# An antibody interface with the Ermolyevavirinae tape measure chaperone

The starting design is an antibody Fv that sits against a largely helical surface of the Ermolyevavirinae tape measure chaperone, mostly through its heavy chain. All structures and binding outcomes described here come from computation, not measurement. Residues are numbered sequentially along each chain.

Target sequence, possibly one domain of the protein: MQLGEKPDPKRMPIDFSDFPPLVRDAIEIFNRLGDRYTSTDLGPLYIGKDISTLDFLYNIYEIHDVEDRKLTLEIVQHLDSKIVKQAVSKWKTEAKKLKNKAKHH

Starting design: VH: QVQLVQSGAEVKKPGASVKVSCKASGYSRTVLTINWVRQATGQGLEWMGWIFIVLGDTGYAQKFQGRVTMTRNTSISTAYMELSSLRSEDTAVYYCARLLSSINVDDDDYWGQGTTVTVSS VL: QSVLTQPPSVSAAPGQKVTISCSGSSSNIGAFGVSWYQQLPGTAPKLLIYDDNKRASGIPDRFSGSKSGTSATLGITGLQTGDEADYYCGTEDASDFLAWVFGGGTKLTVL

Structure prediction before any mutation:
Amino acid sequence: MQLGEKPDPKRMPIDFSDFPPLVRDAIEIFNRLGDRYTSTDLGPLYIGKDISTLDFLYNIYEIHDVEDRKLTLEIVQHLDSKIVKQAVSKWKTEAKKLKNKAKHH
Amino acid sequence: QVQLVQSGAEVKKPGASVKVSCKASGYSRTVLTINWVRQATGQGLEWMGWIFIVLGDTGYAQKFQGRVTMTRNTSISTAYMELSSLRSEDTAVYYCARLLSSINVDDDDYWGQGTTVTVSS
Amino acid sequence: QSVLTQPPSVSAAPGQKVTISCSGSSSNIGAFGVSWYQQLPGTAPKLLIYDDNKRASGIPDRFSGSKSGTSATLGITGLQTGDEADYYCGTEDASDFLAWVFGGGTKLTVL
């Protein structure tokens, strides 16, 4: 990223050294997406981010190049999938505890 | 055209460590996750783990947990796999690859040429 | 032992067809798209099929894939001597985030 200047997105080369600024923006975008939940017997279970505002956030963060949008989406999806996996794993553990308590009553 | 180019063959003694490099070259915006896969002579493919290059987080197959470390240097587009406490059973060809997963945006995979690691007394 | 089960070998004459099976579980083949790889002697694996039935770029239509439940199948028609290789199925596994599993491989001999 040039000092103070916005690069031409269509002309930007791709390599690993270009990721740090885009990574920061992707994390900020991820945190600004709304959360989705589904109801369970143990309360709400996180099922991921609502991406309906993603296009708006792309515009706010001035991410206009299609390839940059693809990379941002991959980062967002990686973060989201990891958190969903963790939430489901925790839910399964709590469900097992409740099942075991019910068996001993 | 994206290429994954790996470091050269290694000969190691039991108990040593080996570090294999995998450099991404060519024009690609989709090489974000590098997987490591090994293959002993006359044997099948064995998945070892992944590294997400952008964030540097990793996931390891349980068999290798505690012996494998995957890292990267984003400034030179290079991923690394280090395997410690080597045994003769670790003699294999080690590949870096982009495997297609449920979170991939495009539909191509890529494989390095392989790095032969020989562990002998 | 491999997580996904493939026959160790199959054979057929040039011009004929062959199928290679890949048996898994609900945590892998039943949940995620299946990929098929060809490995010629002394080379890295090459993607043939992804997402159960889609051909990779440059792969001729005599290679096909399908899935039913927790089983996947690679089909090869019009066999050529150059098809003699090892074939692997692979897919994501739900045991951990982005975990991957391979079949044990099938050696195809063209007689």

Heavy W50, F52 and I103 and light F97 surround target H78, while heavy D57 hydrogen bonds to it and forms a salt bridge with target K82. Heavy L32, V54 and L55 cover a hydrophobic patch comprising target F19, V23, L71, I75 and L79. Toward the edges, heavy R29 pairs with target D68, and heavy I53, T74 and S77 rest against target F16.

## The surroundings of target H78

The first candidate combines heavy L55E, heavy I103P and light F97I, and it greatly underperforms the starting design in silico. Originally, heavy L55 lies against target L79, heavy I103 against H78, and light F97 against H78, S81 and K82. The candidate has no reliable modelled pose. A charge on a hydrophobic patch, a constrained loop and a lost aromatic ring could each contribute. The starting design remains the parent sequence, the running best from which each candidate is made.

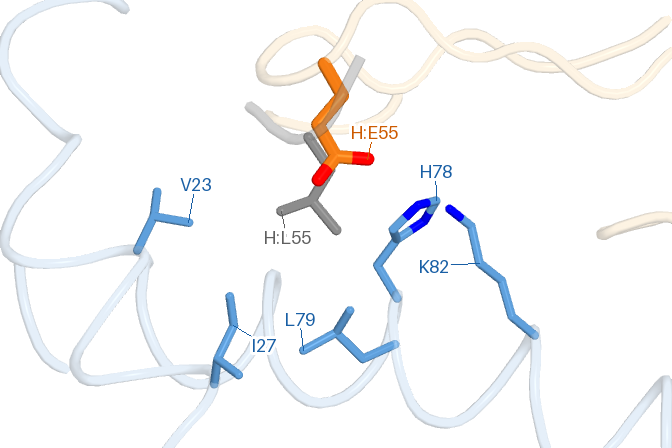
Heavy L55E, with the old side chain gray, the new one orange, and target V23, I27, H78, L79 and K82 blue. Here and below, any dashes link polar atoms that lie close in one sampled model; some don't hold up in repeat predictions, and the text doesn't count them.

Pairing heavy D106K with light D96P is computed to be unfavorable. The original aspartates only graze target E74 and K85, respectively, and the candidate cannot be placed with confidence. Such marginal contacts do not explain the loss.

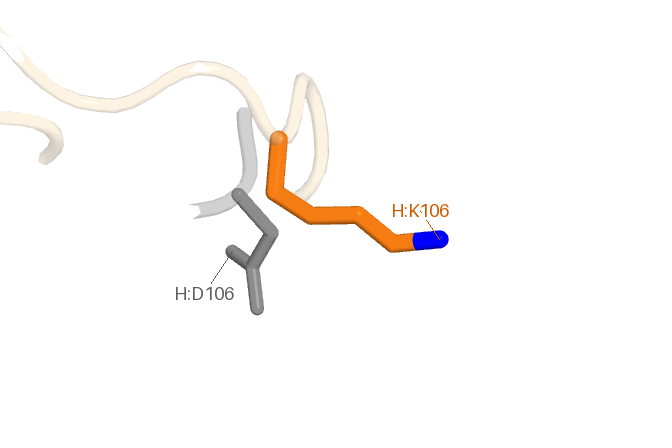
Heavy D106K laid onto the parent's pose, with no target residue close enough to draw.

With heavy I103L and light L98N, the candidate performs about as well as the parent sequence in silico. The heavy-chain leucine packs against target Q77 and S81 instead of H78, apparently an even trade, while light position 98 only brushes H78 in either form. Neither replacement is retained.

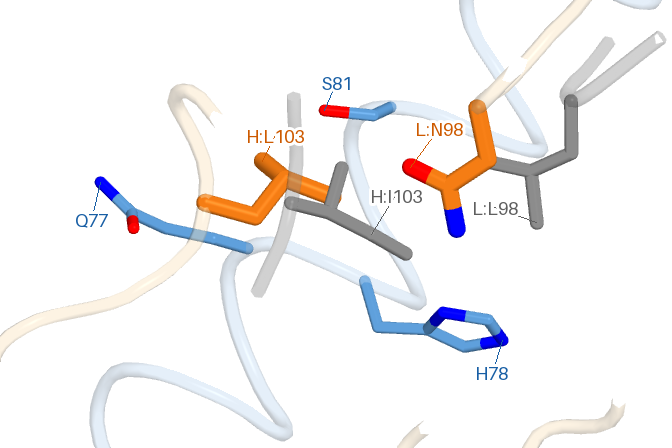
Heavy I103L and light L98N with target Q77, H78 and S81.

## The heavy-chain loops and their neighbors

Heavy V31I is computed to be roughly neutral and is not carried forward. The valine makes glancing contact with target F16 and the isoleucine finds no consistent partner, suggesting that neither contributes much.

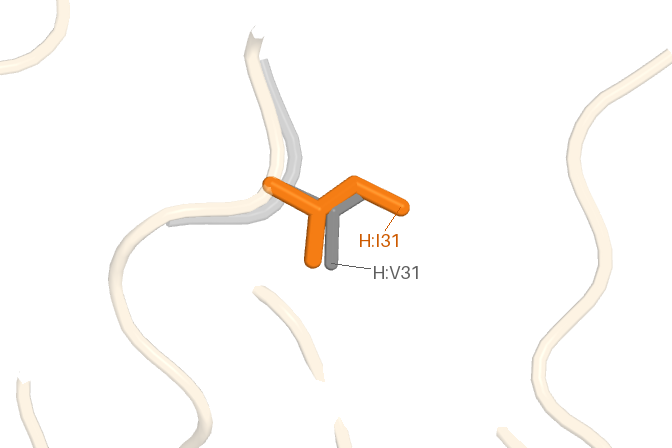
Heavy V31I, with no target residue near enough to show.

Heavy L55F together with heavy D57S underperforms by a wide margin in silico, and its placement is uncertain. Phenylalanine adds bulk where leucine meets target L79, while serine lacks the charge with which aspartate engages target K82 and may be too short to reach H78. Losing these polar interactions is a plausible cause, although the pair does not isolate it.

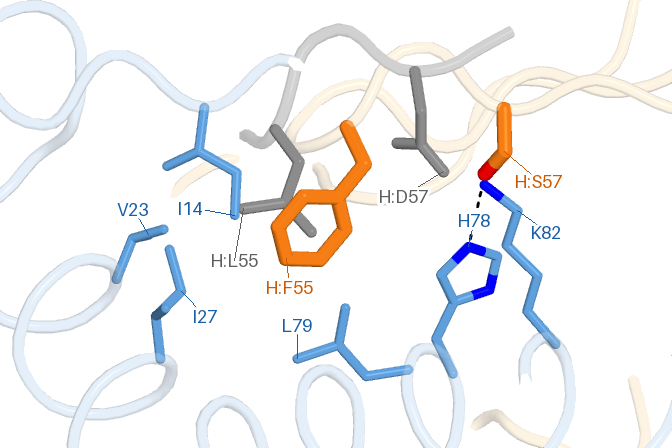
Heavy L55F and D57S with target I14, V23, I27, H78, L79 and K82.

The combination of heavy R29E and heavy D57T is computed to be strongly unfavorable. No dependable pose emerges, but the charges that pair with target D68 and K82 are both gone. The new glutamate may also be repelled by target E67 and D68.

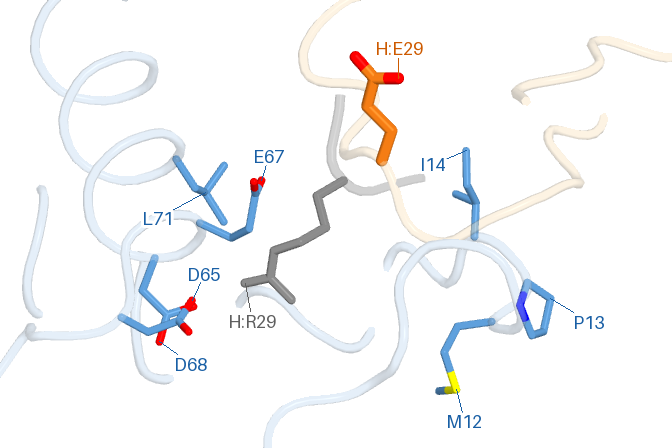
Heavy R29E with nearby target residues, including E67, D68 and L71.

On its own, heavy I53P underperforms the parent sequence in silico. Isoleucine rests against target F16, whereas the proline candidate has no well-defined placement. Proline restricts the backbone and removes an amide hydrogen, so it may distort CDR-H2, which carries much of the interface.

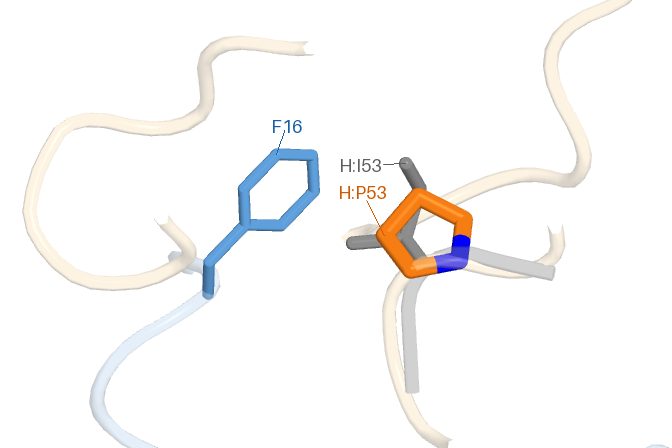
Heavy I53P laid onto the parent's pose beside target F16.

The single replacement heavy R29Q is computed to be unfavorable and leaves the pose unresolved. Arginine lies along target E67 and L71 and forms a salt bridge with D68. Neutral, polar glutamine presumably gives up that pairing without offering better packing in return.

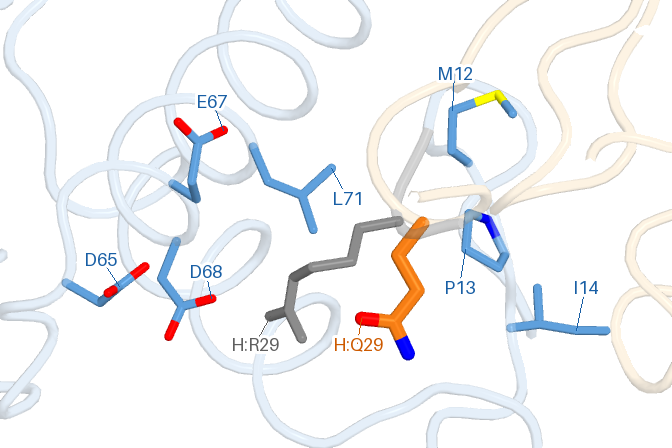
Heavy R29Q near target D65, E67, D68 and L71.

A candidate carrying heavy R29F, light D96Q and light F97P underperforms severely in silico. It removes the partner of target D68, an acid loosely touching target K85, and the ring covering target H78, S81 and K82. Without a trustworthy pose or separate tests, the loss cannot be assigned to any one replacement.

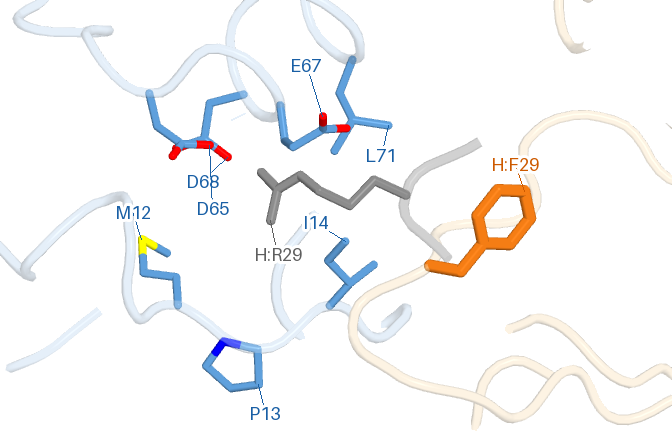
Heavy R29F superimposed on the parent's pose, near target E67, D68 and L71.

Together, heavy Y27W, I53L and D57E are computed to be highly unfavorable, with no clear binding geometry. In the parent sequence, heavy Y27 skims target M12 and P13, heavy I53 meets F16, and heavy D57 links H78 and K82. Each replacement preserves chemical class, so shape probably matters; glutamate, for example, may carry its charge too far out.

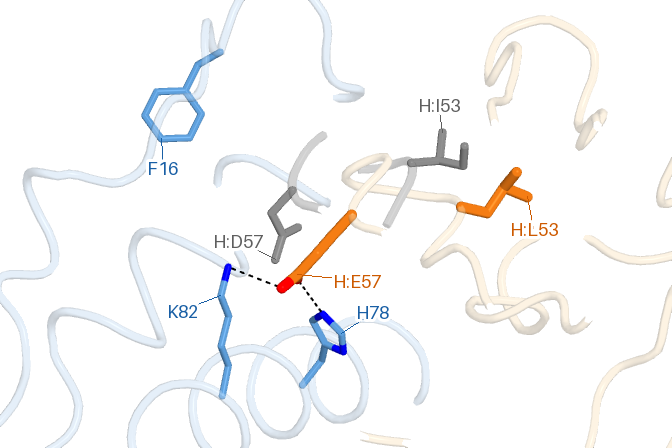
Heavy D57E and I53L with target F16, H78 and K82.

Introducing heavy S28D, F52R and N104L gives a candidate that greatly underperforms in silico. Heavy S28 and N104 scarcely reach target I14 and E74, respectively, but heavy F52 packs against I75 and H78. The new contacts cannot be established, though exchanging that ring for a positive charge near target K82 is a likely liability.

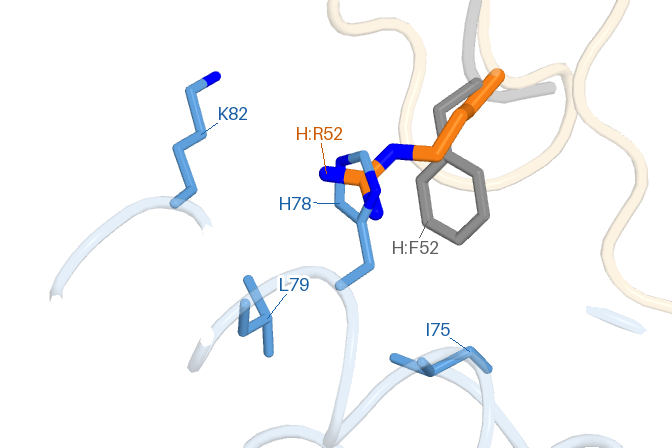
Heavy F52R laid onto the parent's pose, with target I75, H78, L79 and K82.

The set of heavy L32H, F52E and I103L is computed to be strongly unfavorable and yields no credible pose. Heavy L32 ordinarily contacts target F19, L71 and E74, alongside heavy F52 on I75 and H78. Because heavy I103L is tolerated in an earlier pairing, the added polarity at the other two positions is the more probable cause.

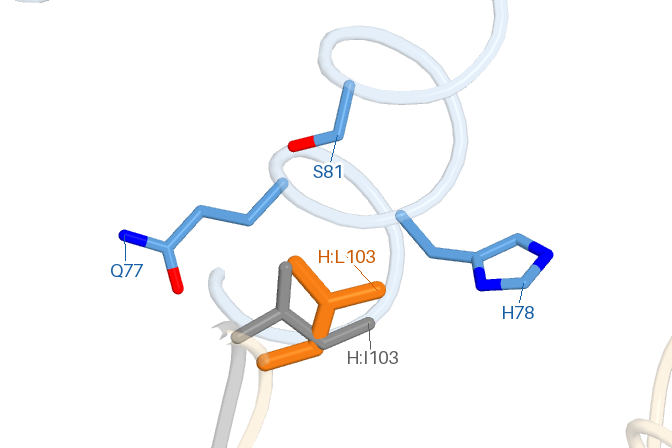
Heavy I103L superimposed on the parent's pose, with target Q77, H78 and S81.

## CDR-H3 beside target E74

Heavy N104S outperforms the parent sequence in silico and is carried forward. Asparagine lightly touches target E74, and serine lightly touches both E74 and Q77. These contacts hardly account for the gain, although a smaller side chain may let the loop settle more easily against the helix.

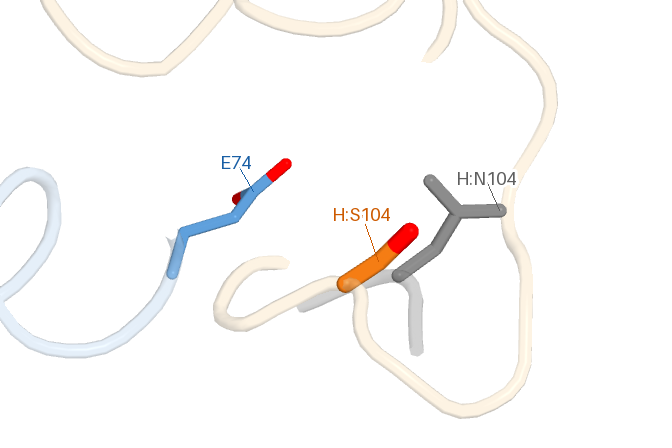
Heavy N104S beside target E74.

## The helical face and the light-chain edge

On this background, heavy R29L, heavy L55F and light A94Q are computed to be favorable as a group, and all enter the parent sequence. Heavy L55, which in the N104S design only grazes target I27 and L79, gives way to a ring packed against F19, I27, I75 and L79. Heavy L29 keeps the contact with target L71 but loses those with E67 and D68, including the salt bridge. Light Q94 preserves the backbone hydrogen bond to target K85.

Fuller hydrophobic packing is a reasonable explanation, though no replacement is isolated. The result also suggests that heavy D57S is the liability in the earlier pairing with L55F.

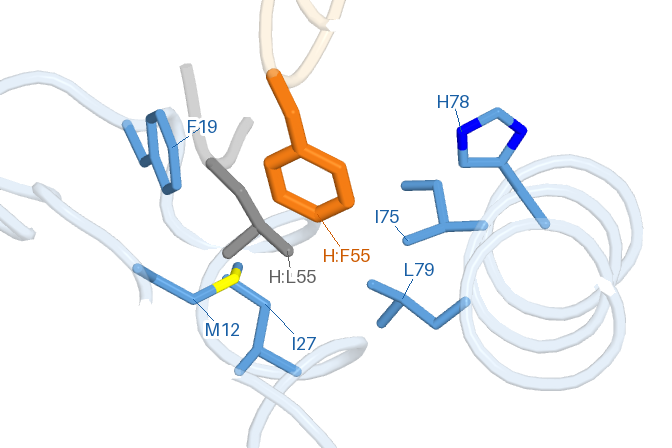
Heavy L55F with target M12, F19, I27, I75, H78 and L79.

Heavy F55Y with light F97Y underperforms the new parent sequence by a large margin in silico. Heavy F55 occupies the patch around target I27 and L79, while light F97 lies against target H78, S81, K82 and K85. The candidate's placement is unreliable, but either added hydroxyl could crowd a close fit or become buried without a hydrogen-bond partner. Both phenylalanines stay.

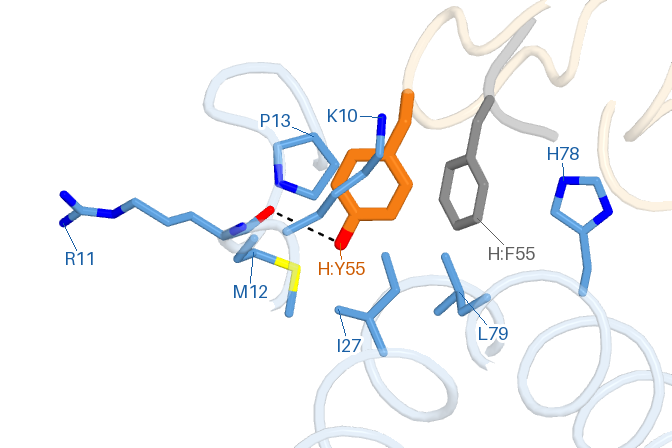
Heavy F55Y with nearby target residues, including M12, I27, H78 and L79.

Heavy I103T with light D96E outperforms the parent sequence in silico, and both are kept. Like isoleucine, threonine packs against target Q77 and H78 and hydrogen bonds to Q77 through its backbone. Light position 96 stays acidic and only marginally touches target K85. The unchanged contacts leave the gain unexplained.

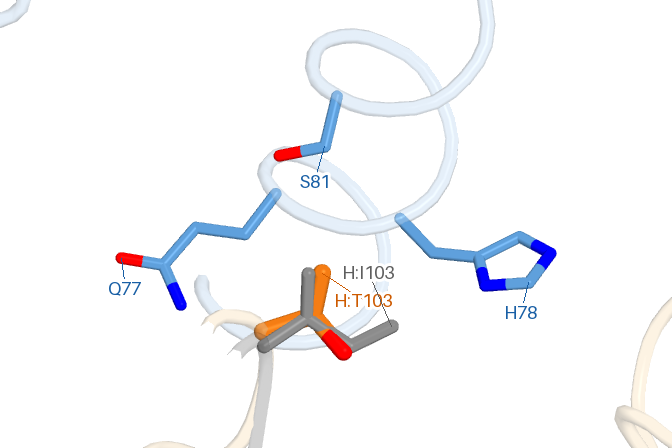
Heavy I103T with target Q77, H78 and S81.

## The interface as a whole

The best design of the series carries heavy R29L, L55F, I103T and N104S with light A94Q and D96E. It far outperforms the starting design in silico, and its interface, which includes a salt bridge between heavy R98 and target E74, is predicted with confidence.

Final design: VH: QVQLVQSGAEVKKPGASVKVSCKASGYSLTVLTINWVRQATGQGLEWMGWIFIVFGDTGYAQKFQGRVTMTRNTSISTAYMELSSLRSEDTAVYYCARLLSSTSVDDDDYWGQGTTVTVSS VL: QSVLTQPPSVSAAPGQKVTISCSGSSSNIGAFGVSWYQQLPGTAPKLLIYDDNKRASGIPDRFSGSKSGTSATLGITGLQTGDEADYYCGTEDQSEFLAWVFGGGTKLTVL

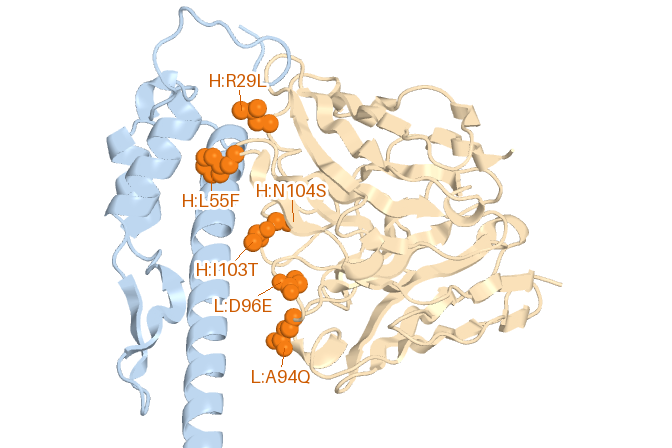
The final complex, with the target pale blue, the binder pale orange and side chains that differ from the start as orange spheres.

The predictions favor a binder that surrounds target H78 with aromatic rings at heavy 50, heavy 52 and light 97, and covers the adjoining hydrophobic surface with leucines at heavy 29 and 32, valine at heavy 54 and phenylalanine at heavy 55. Aspartate at heavy 57 suits target H78 and K82: every candidate that replaces it fares far worse, though always with other changes present. The salt bridge to target D68, by contrast, appears dispensable when nonpolar packing improves. In CDR-H3, the favored design has small hydroxyl-bearing residues at heavy 103 and 104, with heavy V105 against target K70, L73 and E74.

The predictions disfavor proline at heavy 53 and glutamine at heavy 29. Less directly, the combined replacements argue against polar or charged side chains at heavy 32, 52 and 55, against losing the ring at light 97, and against placing tyrosine at both heavy 55 and light 97.